A phenylalanine on one of the target's helices sits at the heart of this binding site, with nonpolar strands and acidic loops nearby. The target is a bacterial methyltransferase, and the binder is a 67-residue minibinder with two helices. The structures and effects described here are a model's predictions, plausible but untested by experiment.

Target sequence: MSFYTVVEFGTSFGISTVFLAAAIRDGGGGRVIGSELHPEKVRRARQNLDESGLGDLVEIREGDALVTLRDVEGPIDLVLLDGWKNLYLPMLRMLEPRLRRGALIVADDLDIAPDDLRPYLEYVRGADSGYGSVEIPLGDRLEVSCWHGRDGREREA

Starting binder: MIDLEKIFKLFKKIFGKAYDNDLEEDFEEDKNDGDGAEDYEEYYEKMKKIFYKFLFLYFLVYFFIFN

Predicted structure:
């Protein structure tokens, strides 16, 4: 494994994106693929990444993340969920088939819209979900989940 | 490894632009320079809180690559 793939839902102005790209640069290589719906935010994020010297590691896709991130080639090593909270679970389920075993899922801002987040949290915290999951008390709280797969299911027929 | 001073400077630059942009619709009123101490302290605390969260994210990714 020599290429680390990071996917970001909700790039915004590229603040978190800078930290993701910097870690990849310092760790030996990879790519950040982000999605942002708003055209002006995409333009500013690209500018910010270029000015930071990290733009060559980042691809920002403009549009609905359920469309723009659908074709990301796996294996995916880390997903940052930082967009609209009701889309966290749909986004995770879309990306899940392409997650590398041991991939990390970071869901940001757990204090915002708790009803919208409840399906997501119940999913990753479920006993047979395929994830180990923990809450981290930083900022408005984070959920960090590790995908370990569900290959332990008994085969039928 | 990370240069903390360099990444903090980058963060401050982008955070400042994003913060000013959130006030864009109130731009004609953005000549208020008088209530600085409390507003500056709140801004700085919010900035630090977000910075440490993203610094945690940096090390989470970095550790994962170097495992």
């Amino acid at each position: 494994m020599s290429f680390y793939t990071v996917v970001e839902f909700g790039t915004s102005f590229g603040i978190s994106t800078v930290f993701l790209a910097a870690a990849i640069r310092d760790g030996g290589g990879g790519r950040v693929i982000g999605s942002e719906l708003h055209p002006e935010k995409v333009r500013r994020a690209r500018q910010n990444l270029d000015e930071s010297g990290l733009g060559d590691l980042v691809e920002i896709r403009e549009g609905d993340a359920l469309v723009t991130l659908r074709d990301v080639e796996g294996p995916i090593d880390l997903v940052l969920l930082d967009g609209w909270k009701n889309l966290y679970l749909p986004m995770l389920r879309m990306l899940e088939p392409r997650l590398r075993r041991g991939a990390l899922i970071v869901a940001d801002d757990l204090d915002i819209a708790p009803d919208d987040l409840r399906p997501y949290l119940e999913y990753v915290r479920g006993a047979d979900s395929g994830y180990g999951s923990v809450e981290i008390p930083l900022g408005d709280r984070l959920e960090v989940s590790c995908w370990h797969g569900r290959d332990g299911r008994e085969r039928e027929a | 490894m990370i240069d903390l001073e360099k990444i903090f400077k980058l963060f401050k630059k982008i955070f400042g632009k994003a913060y000013d942009n959130d006030l864009e619709e109130d731009f004609e009123e953005d000549k208020n320079d008088g209530d600085g101490a409390e507003d500056y302290e709140e801004y700085y605390e919010k900035m630090k809180k977000i910075f440490y969260k993203f610094l945690f994210l940096y090390f989470l990714v970095y550790f994962f690559i170097f495992n």

Every substitution is in the binder. Each mutant is made from the running best, initially the starting binder, and compared with it.

## Mutant 1: positions 2 and 11

Problem: What follows from I2Y in the opening loop and F11I in helix 1?

Solution: The modelled interface deteriorates sharply, and the binder cannot be placed reliably. Its Ile2 had a backbone hydrogen bond to target Asp26, while its Phe11 lay against target Ile15 and Phe19. A shorter isoleucine may cover that greasy patch poorly.

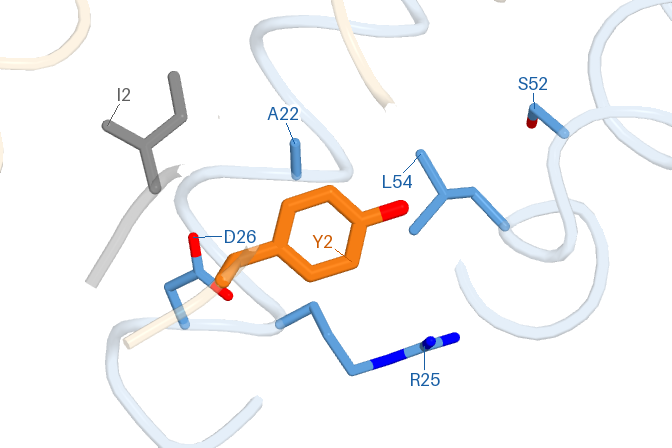
I2Y overlaid on the earlier pose near target Ala22, Arg25 and Asp26, with the old side chain gray, the new orange and the target blue. These views use one predicted model apiece and draw its polar contacts as dashes; a bond that most other predictions lack is treated as absent in the text.

## Mutant 2: positions 14, 18, 54 and 55

Problem: How does the binder take I14Y and A18Y in helix 1, with F54I and L55G in helix 2?

Solution: The set is predicted to be very harmful, leaving no dependable pose. Binder Ile14 and Phe54 both met target Ile15, and binder Ala18 met target Phe13. Two tyrosines may crowd this area, while glycine may loosen helix 2.

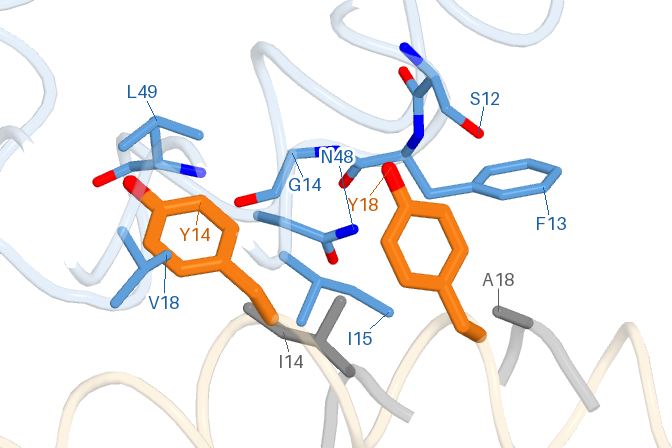
I14Y and A18Y overlaid on the earlier pose beside target Phe13, Ile15 and Asn48.

## Mutant 3: positions 21 and 61

Problem: What do N21Y in helix 1 and V61L in helix 2 do?

Solution: The modelled interface improves, and this becomes the running best. Binder Asn21 only grazed the target, whereas tyrosine rests against target Phe13, Glu40 and Arg44. Leucine keeps valine's contacts with target Ala23 and Leu78 and adds Val6 and Leu20. Both probably fill unused space, so they share the credit.

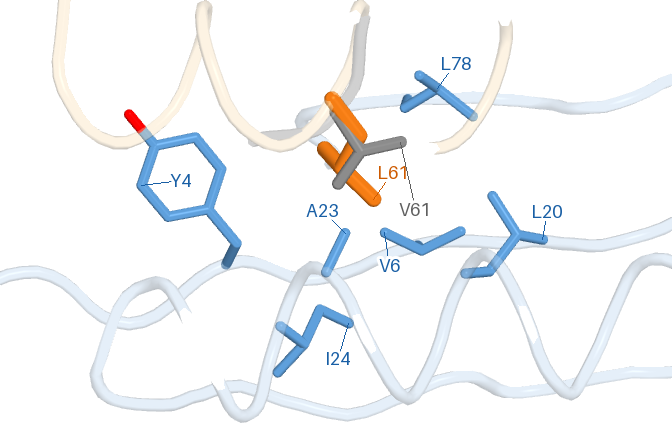
V61L among target Val6, Leu20, Ala23 and Leu78.

## Mutant 4: positions 64 and 65

Problem: Do F64Q and I65V, late in helix 2, matter?

Solution: They are predicted to be harmless, with no gain to displace the running best. Glutamine leaves target Gly102, keeps Leu104 and forms hydrogen bonds with Tyr4 and Asp77. Valine still touches target Tyr4 and Gly27 but loses a backbone hydrogen bond. This edge seems to accept polar contacts.

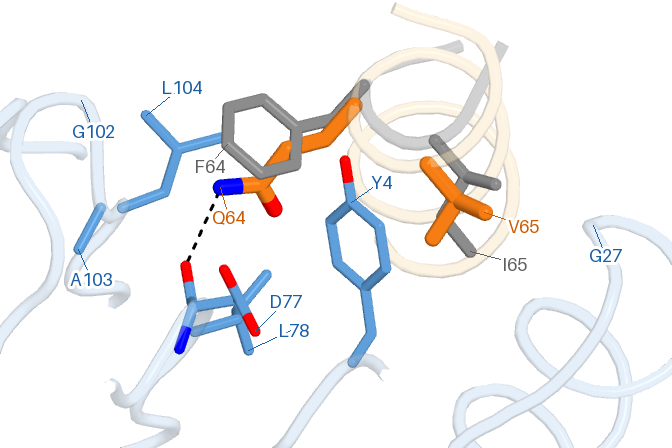
F64Q and I65V near target Tyr4, Gly27, Asp77 and Leu104.

## Mutant 5: positions 49, 58, 61 and 64

Problem: What happens when helix 2 receives K49F, Y58F, L61K and F64L?

Solution: A large deterioration follows, and the pose becomes uncertain. Lysine at 61 would put a charge among target Val6, Leu20 and Leu78, a likely cost. The new phenylalanines also cannot supply the former salt bridge to target Asp140 or hydrogen bond to target Asp26.

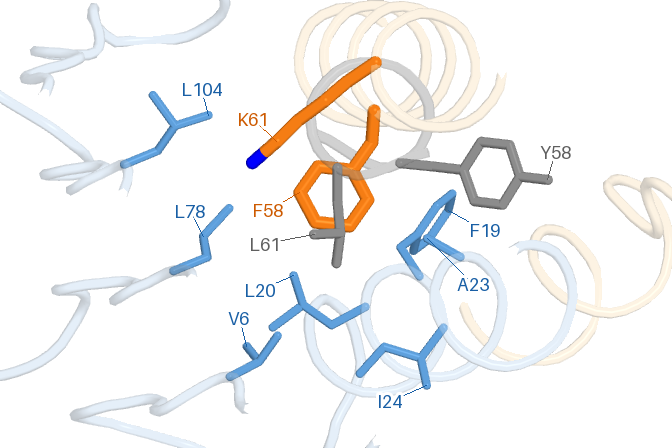
L61K and Y58F overlaid on the earlier pose near target Val6, Phe19, Leu20 and Leu78.

## Mutant 6: positions 26 and 64

Problem: How does D26A in helix 1 fare together with F64L?

Solution: The modelled interface holds steady, and the running best stays. Binder position 26 has no lasting target contact in either form. Leucine at 64 trades target Gly102 and Leu104 for Asp77, again suggesting that the ring is dispensable.

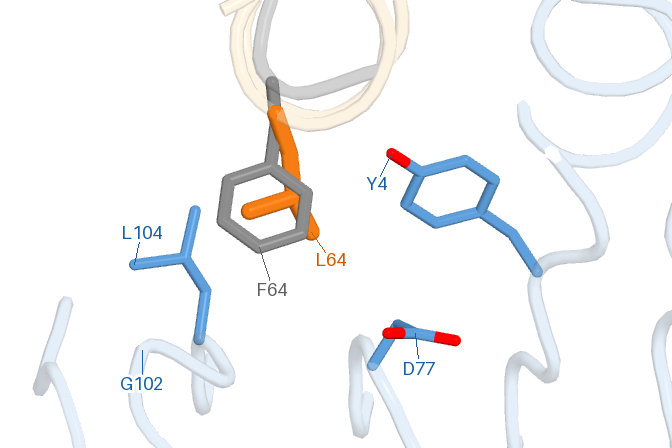
F64L beside target Asp77, Gly102 and Leu104.

## Mutant 7: positions 15 and 56

Problem: What comes of F15L in helix 1 and F56D in helix 2?

Solution: These are predicted to be severely harmful, and no trustworthy pose emerges. Binder Phe15 touched target Ile15, and binder Phe56 covered target Ile136, Leu138 and Leu142. Aspartate is the likelier culprit, since burying it would strip away its water without offering a partner.

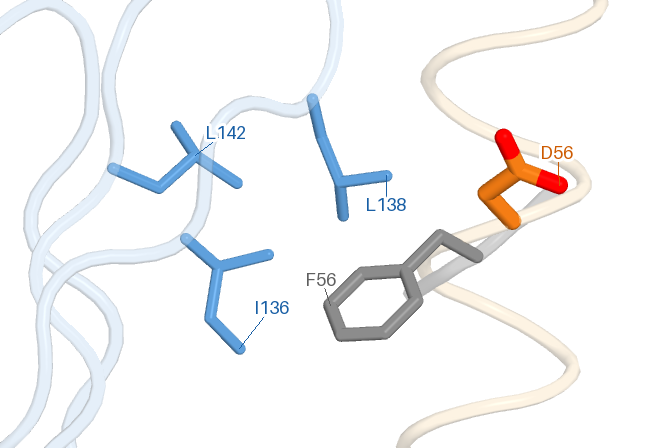
F56D with target Ile136, Leu138 and Leu142.

## Mutant 8: positions 14 and 62

Problem: What is the effect of I14T in helix 1 with Y62F in helix 2?

Solution: The modelled interface deteriorates greatly. Threonine keeps target Ile15 and Asn48 but loses Phe13, and binder Phe15 leaves target Ile15. Position 62 still touches target Asp26. Reduced nonpolar cover may contribute, though these modest changes hardly explain so large a drop.

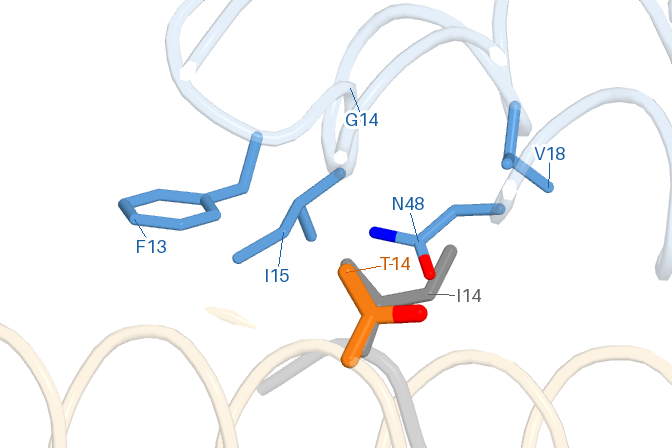
I14T near target Phe13, Ile15 and Asn48.

## Mutant 9: positions 17, 56, 58 and 66

Problem: Where does K17N in helix 1 lead, combined with F56I, Y58F and F66Y in helix 2?

Solution: The combination is predicted to be very harmful. Asparagine loses the salt bridge to target Glu51, isoleucine keeps only Leu138 of three target partners, and phenylalanine cannot hydrogen-bond to target Asp26. Binder Lys49 also leaves target Asp140. New hydrogen bonds from binder Tyr66 to the target backbone apparently cannot compensate.

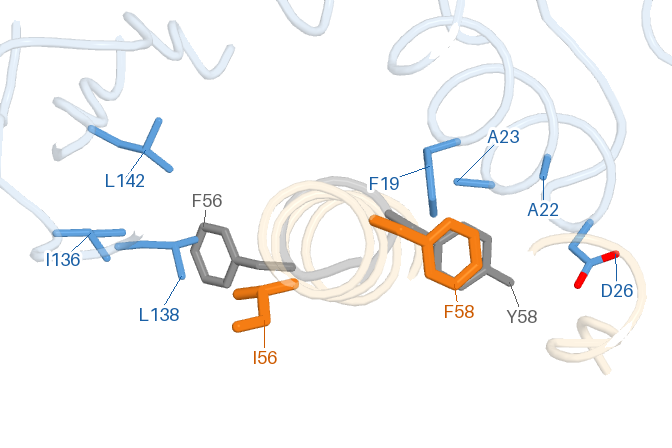
Y58F and F56I with target Phe19, Asp26, Ile136, Leu138 and Leu142.

## Mutant 10: positions 49 and 60

Problem: How do K49S and L60G affect helix 2?

Solution: Here the modelled interface deteriorates. Serine loses the salt bridge to target Asp140 and only brushes Gly139. Glycine gives up leucine's contacts with target Leu104 and Val144, and may also destabilize the helix.

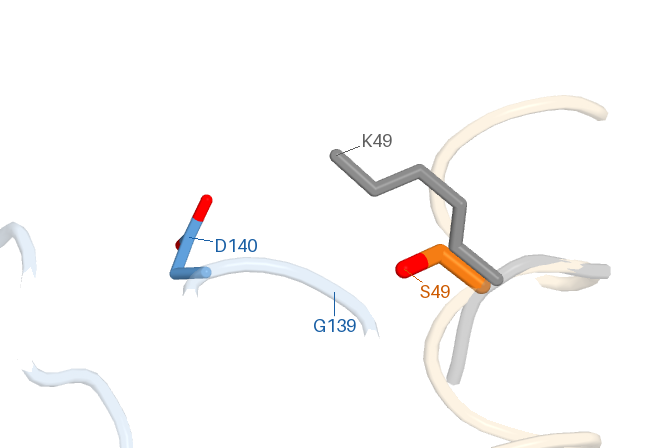
K49S beside target Gly139 and Asp140.

## Mutant 11: positions 2, 7, 54 and 60

Problem: What results from I2K and I7M near the binder's start, plus F54Q and L60Y in helix 2?

Solution: Predicted harm is large. Glutamine keeps phenylalanine's neighbours, target Ile15, Ser16 and Phe19, and even hydrogen-bonds to Ser16, but an amide probably suits this mostly nonpolar patch poorly. Lysine loses target Asp26 and tyrosine loses Val144, although methionine adds Ala22.

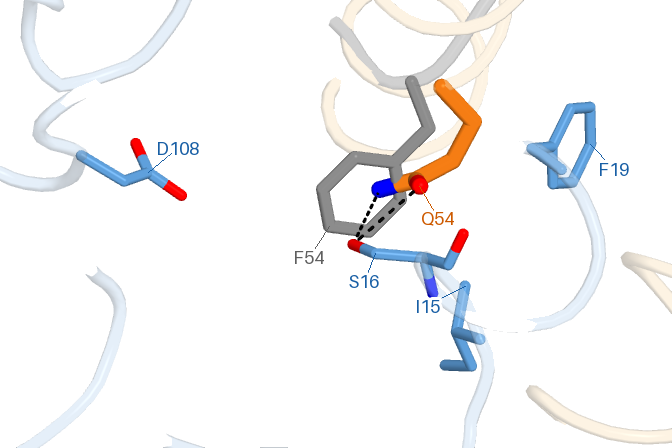
F54Q against target Ile15, Ser16 and Phe19.

## Mutant 12: positions 49 and 66

Problem: What changes with K49R and F66Y in helix 2?

Solution: The pair is predicted to be harmless but no better, so it is not carried forward. Arginine stays against target Gly139 without the Asp140 salt bridge, and tyrosine keeps target Gly27 but leaves Asp26. That salt bridge therefore seems optional.

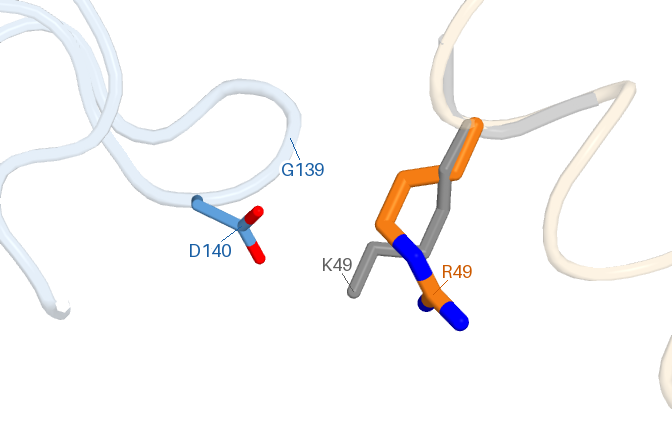
K49R near target Gly139 and Asp140.

## Mutant 13: positions 2, 51, 53 and 64

Problem: How does I2V in the loop perform with F51V, K53E and F64M in helix 2?

Solution: The modelled interface deteriorates steeply. Binder Lys53 formed a salt bridge with target Asp108, and glutamate now puts a like charge there, probably causing repulsion. Position 51 loses target Phe19, and binder Lys17 loses target Asn48 and Glu51. Added contacts at positions 2 and 64 do not rescue it.

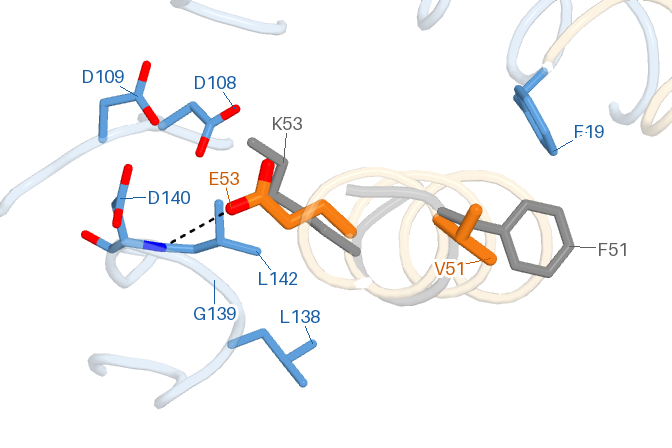
K53E and F51V with target Phe19, Asp108, Asp109 and Asp140.

## Mutant 14: positions 2, 7, 57 and 64

Problem: What about I2M and I7L near the binder's start, with L57V and F64L in helix 2?

Solution: This set is predicted to be helpful and becomes the running best. Methionine adds target Ala22 while keeping the backbone hydrogen bond to Asp26, and binder Leu7 stays against target Phe19. Valine largely withdraws from target Leu20, Leu80 and Val106, and position 64 shifts to target Asp77. These contacts do not clearly explain the gain, and no substitution is isolated.

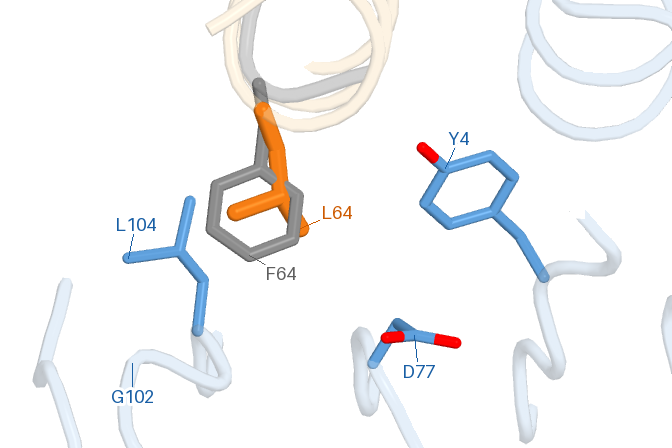
F64L near target Tyr4, Asp77 and Leu104.

## Mutant 15: positions 1 and 10

Problem: What do M1G in the loop and L10G in helix 1 bring?

Solution: They are predicted to be harmful. Position 1 only skims target Asp26 either way. Binder Leu10 lay against target Val18 and Ser52, while glycine just brushes Ser52, so lost packing or a floppier helix is the likely cause.

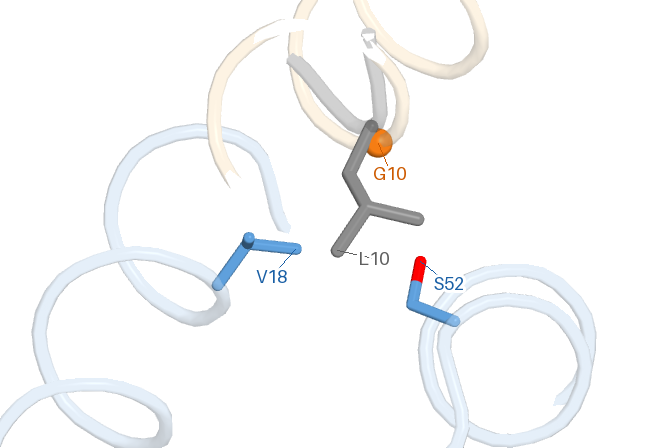
L10G beside target Val18 and Ser52.

## Mutant 16: positions 21 and 64

Problem: What follows from Y21F in helix 1 and L64F in helix 2?

Solution: The modelled interface deteriorates. Without its hydroxyl, the ring at 21 keeps target Phe13 and Glu40 but loses Arg44. Phenylalanine at 64 leaves target Asp77, and binder Ile65 loses its backbone hydrogen bond to target Tyr4. Either substitution could be responsible.

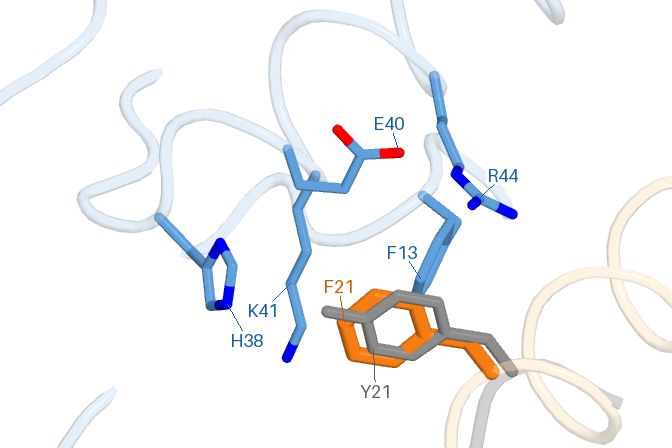
Y21F near target Phe13, Glu40 and Arg44.

## What this target wants

Mutant 14 is the overall best, with a confidently modelled interface predicted to be far better than the starting one. It carries I2M, I7L, N21Y, L57V, V61L and F64L.

Final binder: MMDLEKLFKLFKKIFGKAYDYDLEEDFEEDKNDGDGAEDYEEYYEKMKKIFYKFLFVYFLLYFLIFN

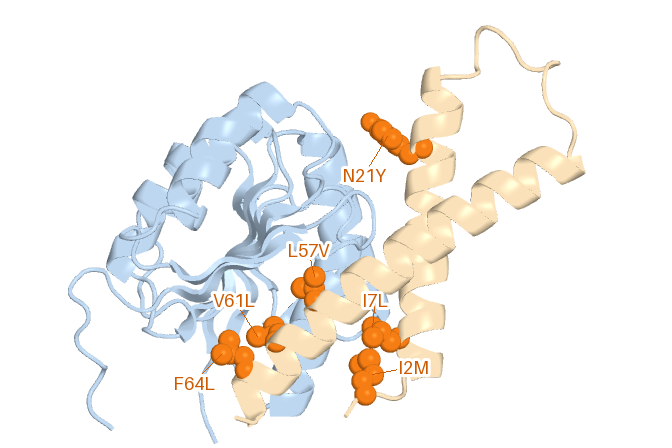
The final complex, with the target pale blue, the binder pale orange and the changed side chains as orange spheres.

Because the substitutions came in groups, preferences at single positions are inferences. The predictions favor a nonpolar core, with binder Leu7, Phe11, Phe51, Phe54 and Tyr58 surrounding target Phe19, and binder Leu10 and Ile14 alongside. They also favor binder Phe56 over target Ile136, Leu138 and Leu142, and leucines at 60 and 61 against the target's strands.

At the rim, they favor binder Tyr21 by target Phe13 and Arg44, the hydroxyl of binder Tyr58 by target Asp26, and lysines at 17 and 53 facing target Glu51 and Asp108. Binder positions 26, 64 and 66 appear more forgiving, and 57 can be as small as valine.

The predictions disfavor polar or charged side chains at binder positions 14, 54, 56 and 61, an acid at 53, and glycine in place of the helical leucines that touch the target.